Target, the bacterial MbtH protein: MSTSSSSSEAMYEVVVNQEGQYSIWPVIKALPQGWTKAGKQGSKEFCLEFVSEVWTDMRPLSLRARMESMQSS

Starting antibody Fv: VH: QVQLVQSGAEVKKPGASVKVSCKASGYSFKTHDIHWVRQAPGQGLEWMGYIAPVTGNTKYHQNFKDRVTMTRDTSISTAYMELSRLRSDDTAVYYCARADIDYFRALIFDYWGQGTTVTVSS VL: DIVMSQSPSSLSASVGDRVTITCKSSQSIYSSGFNKNLLAWYQQKPGKSPKLLIYWASTRESGVPDRFSGSGSGTDFTLTISSLQPEDFATYYCQQSYYGWTFGQGTKLEIK

The predicted pose of the binder on its target:
Amino acid sequence: MSTSSSSSEAMYEVVVNQEGQYSIWPVIKALPQGWTKAGKQGSKEFCLEFVSEVWTDMRPLSLRARMESMQSS
Amino acid sequence: QVQLVQSGAEVKKPGASVKVSCKASGYSFKTHDIHWVRQAPGQGLEWMGYIAPVTGNTKYHQNFKDRVTMTRDTSISTAYMELSRLRSDDTAVYYCARADIDYFRALIFDYWGQGTTVTVSS
Amino acid sequence: DIVMSQSPSSLSASVGDRVTITCKSSQSIYSSGFNKNLLAWYQQKPGKSPKLLIYWASTRESGVPDRFSGSGSGTDFTLTISSLQPEDFATYYCQQSYYGWTFGQGTKLEIK
């Protein structure tokens, strides 16, 4: 019976930086500086599925702000 | 060893469509995005778009948005690019390329298919 | 789109020469989130698909000879081949991935 795929087989977590950019990161490694947990962890495929669903506007947040500011001036 | 093997050369008339396949092996297909890049004769590389095999989600460059469809079949580890309403300036070699999505390398193309020549002529 | 401009468009050189290819982006491609310049270099030989050489402006891909080096930041980037070998005659492309994916127009390196 395959009942515990989430706890003993967690390998990666989704991480996000201050520019709203996403990546996956091995759970066993310390987070790189400037990155925080995005609240999902699991298999590599599970984490990539989440990233694919949430990171739809891939413009860094600072670039997005600059582009929107230029349009309003 | 990672390998992307593409379908064979195609000759098409203007107004037709072409569908190019890209079969992946040597890695877990869902763990990397597949990008499509074309190269007209004697010209540089032009990014067309990508598909995330894990979800099927796509993003297309504006120049192709109305004419391109990217799909995949995870059961056979294969990505597809279909370009419709072909014109003579669509004559090019079409490449699939795997994006490295491990850590922070997800934005570069570490493995490329051999290319598929599509010739559009009347 | 972020425009990538390479120079020169073509270059003739002899085996053993040091060659330099430049790439300029229309805006900075430094990512503070990744703390990297999101610039890659590819080599393409006639009739072959592109091959990744360098990523993050200066990091060599595994298996790439150390005569290939990359440098630069912000908008100005350089690929250097320190001692040209016969197998290095190819076309070289830079590519940004800061936002979207755009390639330079290429630099063709020919044997003199």

The site spanned a strand (Gln21 to Trp25), nearby Pro32 and Trp35, a helix (Lys44 to Glu53) and the stretch from Trp55 to Met67. Binder residues are marked VH or VL and numbered sequentially along each chain; unmarked residues are the target's. All structures and outcomes here were computed, with no binding ever measured.

The first trial, VH F104D, seemed to diminish predicted affinity. The phenylalanine had rested against Ser23, Trp25, Pro32 and Trp35, whereas aspartate only grazed Trp25. A small charged group was presumably a poor cover for that largely nonpolar patch.

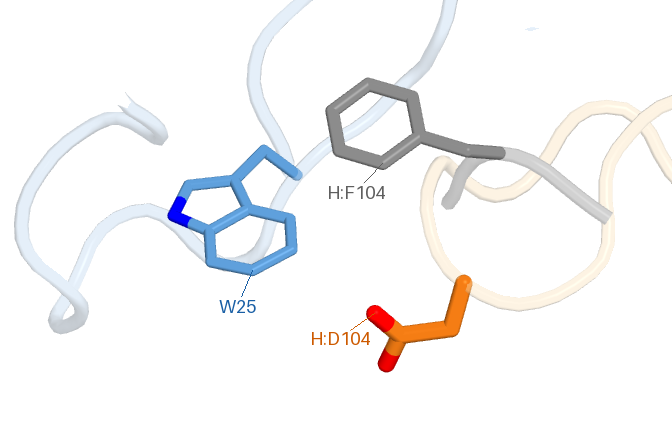
VH F104D near target Trp25, the old binder laid onto the new pose, with the old side chain gray, the new orange and the target blue. In every panel, a dashed line is a polar contact in that particular model; the description keeps to bonds found in a majority of the models.

The variant combining VH D33L, VH F104D and VL S31D probably bound more strongly, as modelled, and became the working design. VH Leu33 brushed Leu48, VL Asp31 kept the serine's hydrogen bond to Gln21, and VH Tyr103 gained a backbone pairing with Ile24. Since VH F104D had hurt alone, one or both companions likely compensated.

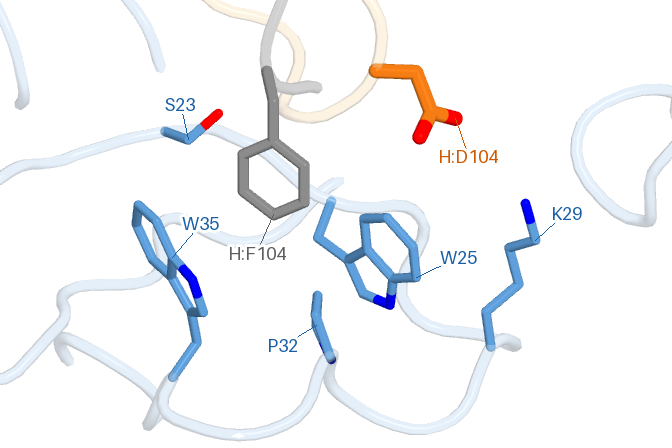
VH F104D with target Ser23, Trp25, Lys29, Pro32 and Trp35.

The VH T31K mutant was expected to bind far less avidly than the working design. Threonine had sat against Lys44 and Glu45, and the variant could not be placed reliably. A longer, positive side chain beside Lys44 may have been repelled or crowded.

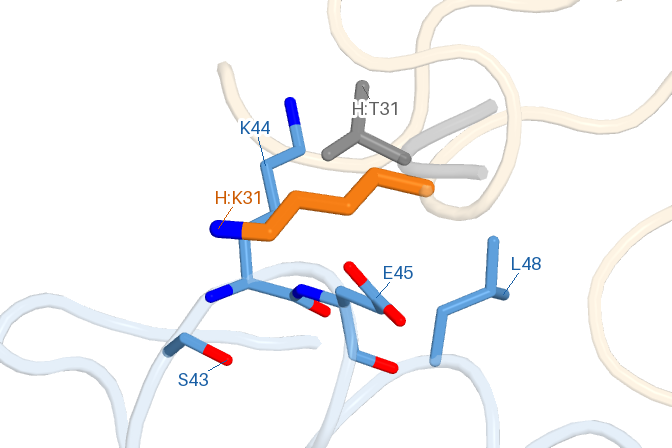
VH T31K laid onto the earlier pose, near target Lys44, Glu45 and Leu48.

With VH D102Y and VL G33Y, the binder's predicted hold was far weaker. Both tyrosines touched more residues than their predecessors, but VH Asp102's salt bridge to Lys44 vanished, and VH Tyr103 left Pro32 and Trp35. The added surface apparently could not repay those losses.

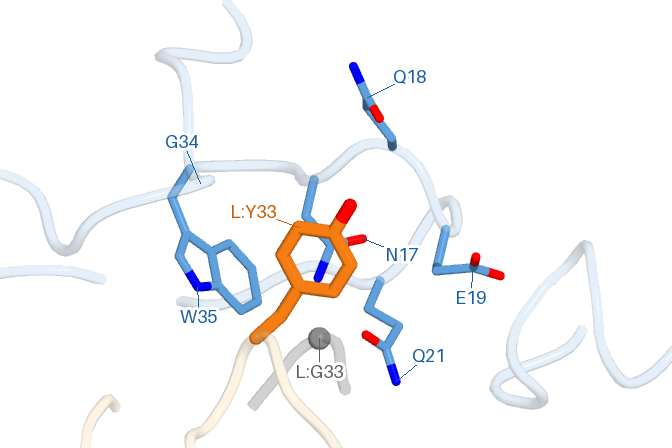
VL G33Y with target Asn17, Glu19, Gly34 and Trp35.

Together, VH Y50V, D100G and Y103R seemed to cut predicted affinity sharply, leaving no dependable pose. They removed a ring on Met58, a salt bridge to Lys44 and a ring on Trp25, Pro32 and Trp35, respectively. Any of these losses could have mattered.

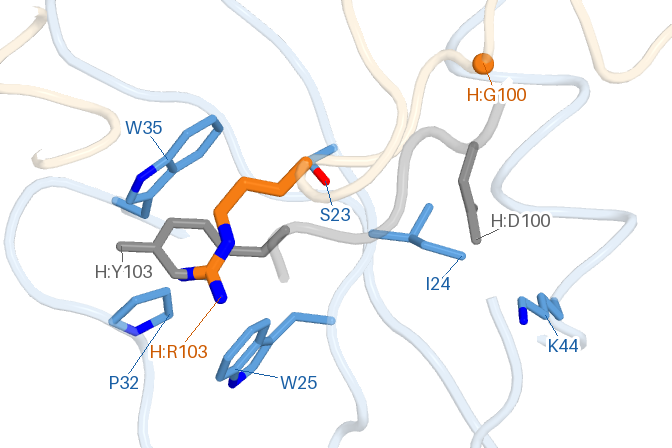
VH Y103R and D100G with target Trp25, Pro32, Trp35 and Lys44.

The VH I101L variant probably bound more strongly in the prediction, and was carried forward. Leucine kept the backbone pairing with Ile24 and the contacts with Leu48 and Val51. No new contact explained the gain, though moving the side chain's branch away from the backbone may have eased the fit against the helix.

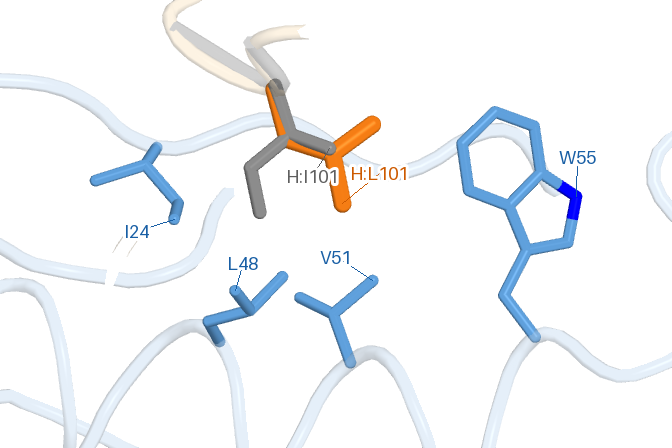
VH I101L with target Ile24, Leu48, Val51 and Trp55.

The mutant carrying VH Y50Q, VH D102Y and VL Y98N was expected to bind much less avidly, and its placement was uncertain. Polar amides replaced rings that had covered Met58, Pro60 and Leu63, while VH Tyr102 lacked the charge to pair with Lys44.

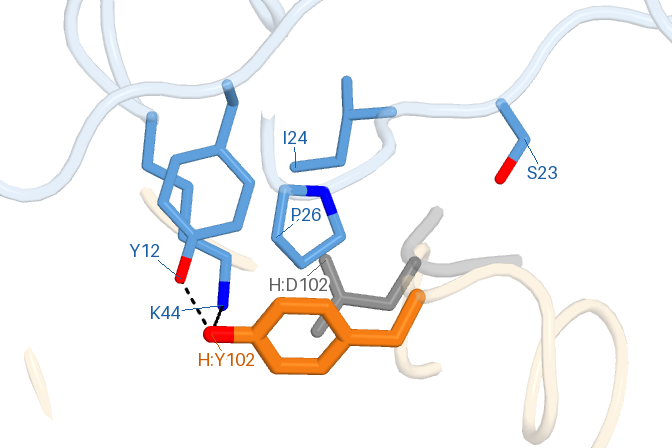
VH D102Y with target Tyr12, Ile24 and Lys44.

With VH T55L, VL Q27Y and VL G33P, the computed hold was much weaker. VL Tyr27 gained a hydrogen bond to Arg66, but VH Leu55 lost the threonine's bond to Ser52, and VL Pro33 lost the glycine's backbone bond to Asn17. Leucine has no hydroxyl and proline no backbone NH, which may account for those losses.

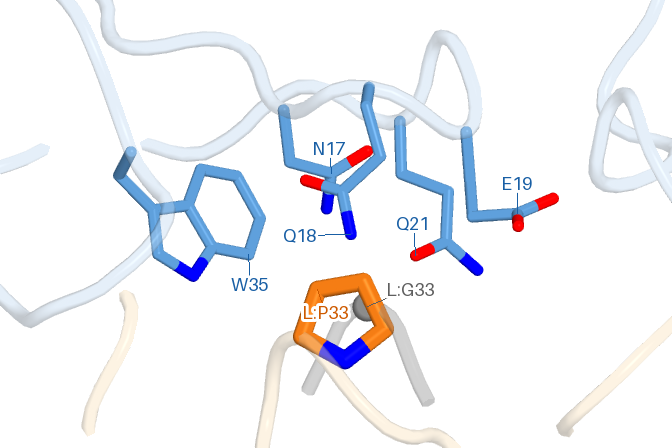
VL G33P with target Asn17, Glu19, Gln21 and Trp35.

Combining VH D100S, VH Y103P and VL Y99D seemed to diminish modelled affinity greatly. Serine gave up a salt bridge to Lys44, and VL Asp99 no longer reached Met67. Proline touched only Ser23, abandoning the tyrosine's contacts with Trp25, Pro32 and Trp35 and its backbone pairing with Ile24.

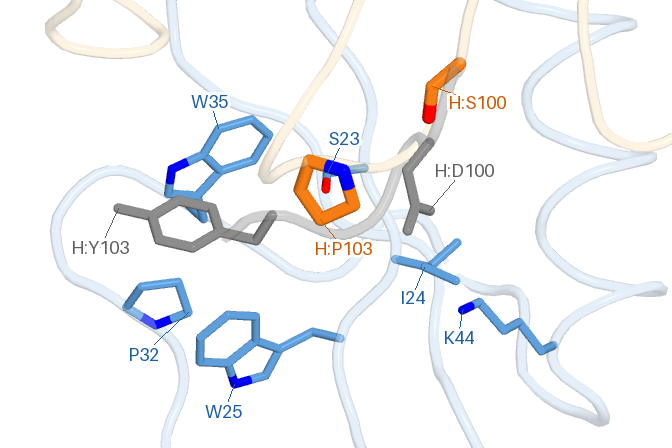
VH Y103P and D100S with target Ser23, Trp25, Trp35 and Lys44.

The variant with VH T31E, L101Q and Y103F probably bound far less strongly, as computed. Phenylalanine preserved the tyrosine's packing, but VH Glu31 lost contact with the like-charged Glu45, and polar VH Gln101 lost Val51. The loop's backbone pairing with Ile24 also disappeared.

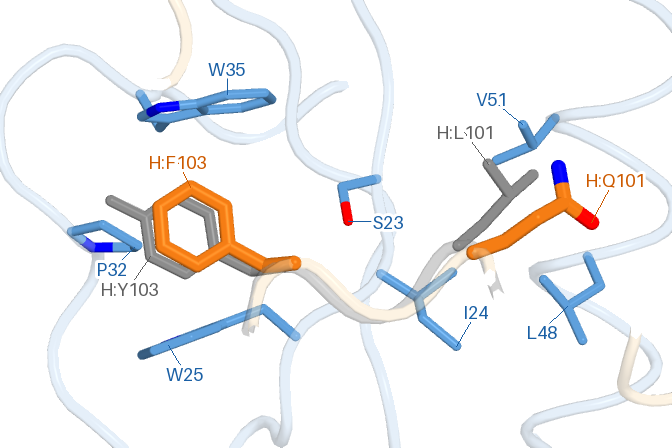
VH Y103F and L101Q with target Ile24, Trp25, Trp35, Leu48 and Val51.

The VH L33H plus VL F34S mutant was predicted to bind far less avidly, and no convincing complex emerged. The leucine had only skimmed Leu48 and Met58, while VL Phe34 had lain against Gln21 and Trp35. Losing that ring or introducing a polar histidine could each have been costly.

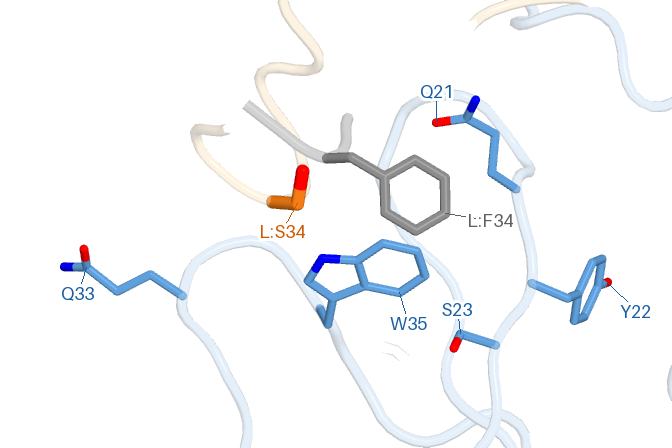
VL F34S with target Gln21, Ser23 and Trp35.

In the VH D104P variant, the modelled hold was far weaker. Aspartate had only glancing contact with Trp25 and Lys29, and proline made no lasting contact, so the contacts explained little. Proline may have distorted the CDR-H3 backbone next to VH Tyr103.

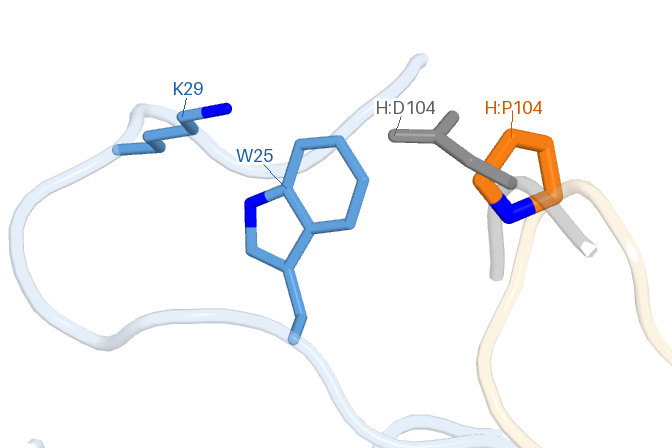
VH D104P with target Trp25 and Lys29.

VH Y103F with VL Y99D seemed to enhance predicted affinity, and both mutations joined the working design. Phenylalanine covered the same patch as tyrosine, with a backbone hydrogen bond to Ser23 replacing that to Ile24. VL Asp99 kept Leu63 but lost Arg59 and Met67. The tryptophan-lined patch may prefer a ring without a hydroxyl, although neither mutation was tested alone.

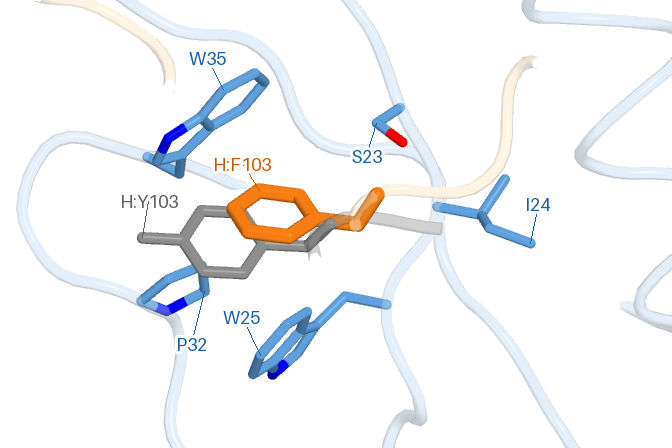
VH Y103F with target Ser23, Ile24, Trp25, Pro32 and Trp35.

The VH L107K plus VL D99F variant probably bound about as strongly, by prediction, and was not kept. Lysine lay along Trp55 and Met58 as leucine had, adding a hydrogen bond to the Met58 backbone. Phenylalanine reached beyond Leu63 to Arg59, Arg64 and Met67, yet these extra contacts brought no net benefit.

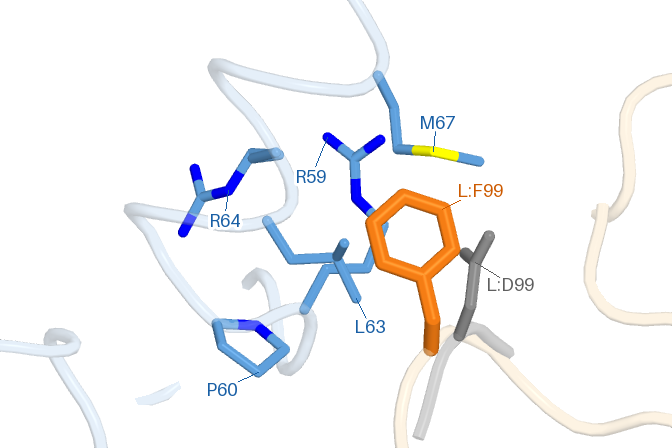
VL D99F with target Arg59, Leu63, Arg64 and Met67.

The mutant with VH L33I, VH L101I and VL F34E was expected to bind much less avidly, and found no reliable placement. It altered a leucine touching Met58, reversed the helpful change at VH 101, and put a charge where a ring had met Gln21, Trp35 and Trp55.

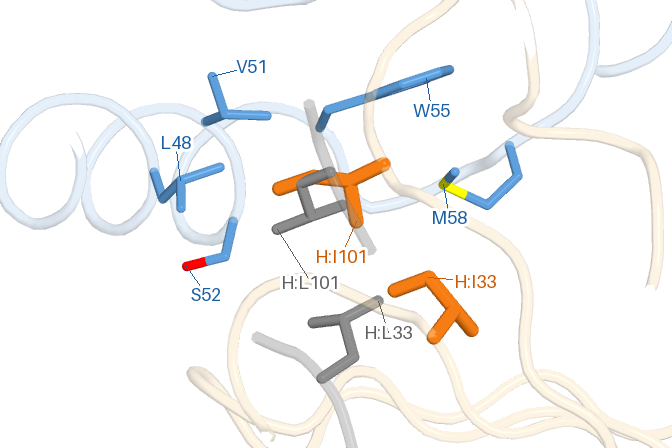
VH L101I and L33I with target Val51, Ser52, Trp55 and Met58.

With VH A99L and F103Y, the predicted hold was weaker. Neither residue at VH 99 engaged the target, and tyrosine kept the ring's contacts but lost the backbone bond to Ser23. That fitted a preference for phenylalanine, though the bulkier leucine might have acted indirectly.

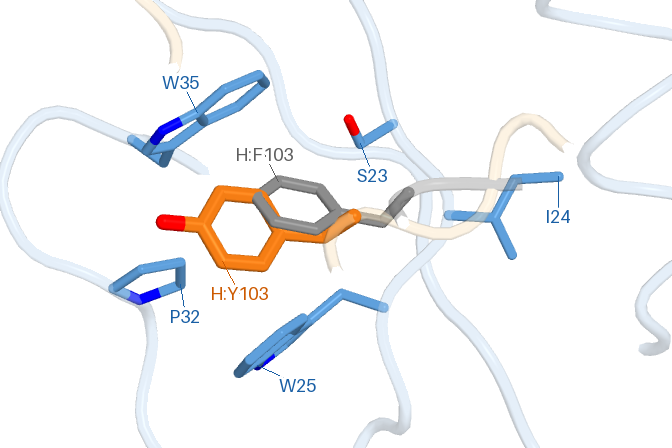
VH F103Y with target Ser23, Trp25, Pro32 and Trp35.

VH F103G, VL S32M and VL Y98D together seemed to lower computed affinity steeply, leaving the pose unresolved. VL Ser32 had hardly reached Glu19, so the likelier causes were the rings removed from the Trp25 and Trp35 patch and from Pro60 and Leu63.

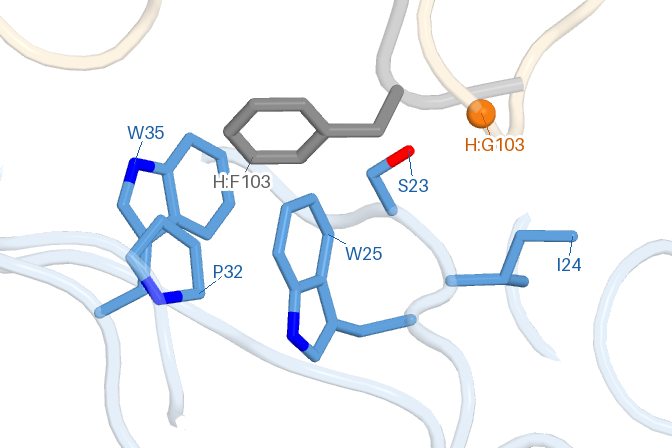
VH F103G laid onto the earlier pose, near target Trp25, Pro32 and Trp35.

The variant with VH D102E and F109L probably bound about as strongly in the model, and the working design stayed as it was. Glutamate lost contact with Ile24 but retained the Lys44 salt bridge, suggesting that charge mattered more than length. Neither residue at VH 109 made sustained target contact.

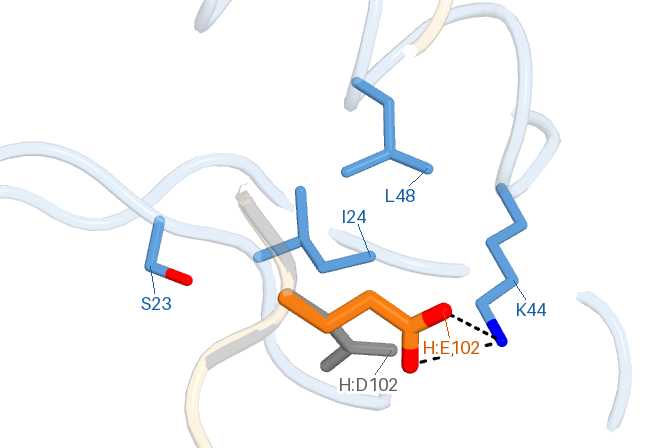
VH D102E with target Ile24, Lys44 and Leu48.

The best design overall carried VH D33L, I101L, Y103F and F104D with VL S31D and Y99D. It had a confidently modelled interface and was predicted to bind far better than the start.

Its sequence: VH: QVQLVQSGAEVKKPGASVKVSCKASGYSFKTHLIHWVRQAPGQGLEWMGYIAPVTGNTKYHQNFKDRVTMTRDTSISTAYMELSRLRSDDTAVYYCARADLDFDRALIFDYWGQGTTVTVSS VL: DIVMSQSPSSLSASVGDRVTITCKSSQSIYDSGFNKNLLAWYQQKPGKSPKLLIYWASTRESGVPDRFSGSGSGTDFTLTISSLQPEDFATYYCQQSYDGWTFGQGTKLEIK

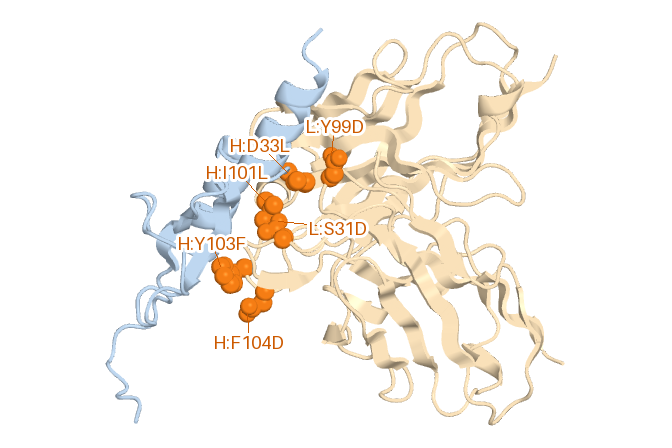
The whole final complex, target pale blue and binder pale orange, with side chains changed from the start as orange spheres.

Against this target, the predictions favored a CDR-H3 that spanned strand and helix: leucine at VH 101 against Val51 and Trp55, an acid at VH 102 for Lys44, and an aromatic ring, probably best as phenylalanine, at VH 103 against Trp25, Pro32 and Trp35. Around that core, they favored keeping rings at VL 34 for Trp35 and VL 98 for Pro60 and Leu63, tyrosine at VH 50, aspartate at VH 100 and glycine at VL 33. Apart from VH 101, these preferences rested on combined mutations, so they are less certain individually.

The clearest things to avoid were lysine at VH 31 and proline at VH 104. Variants that removed the central rings or the acids facing Lys44 also fared badly, and extra contacts at the edge of the site did not reliably improve predicted binding.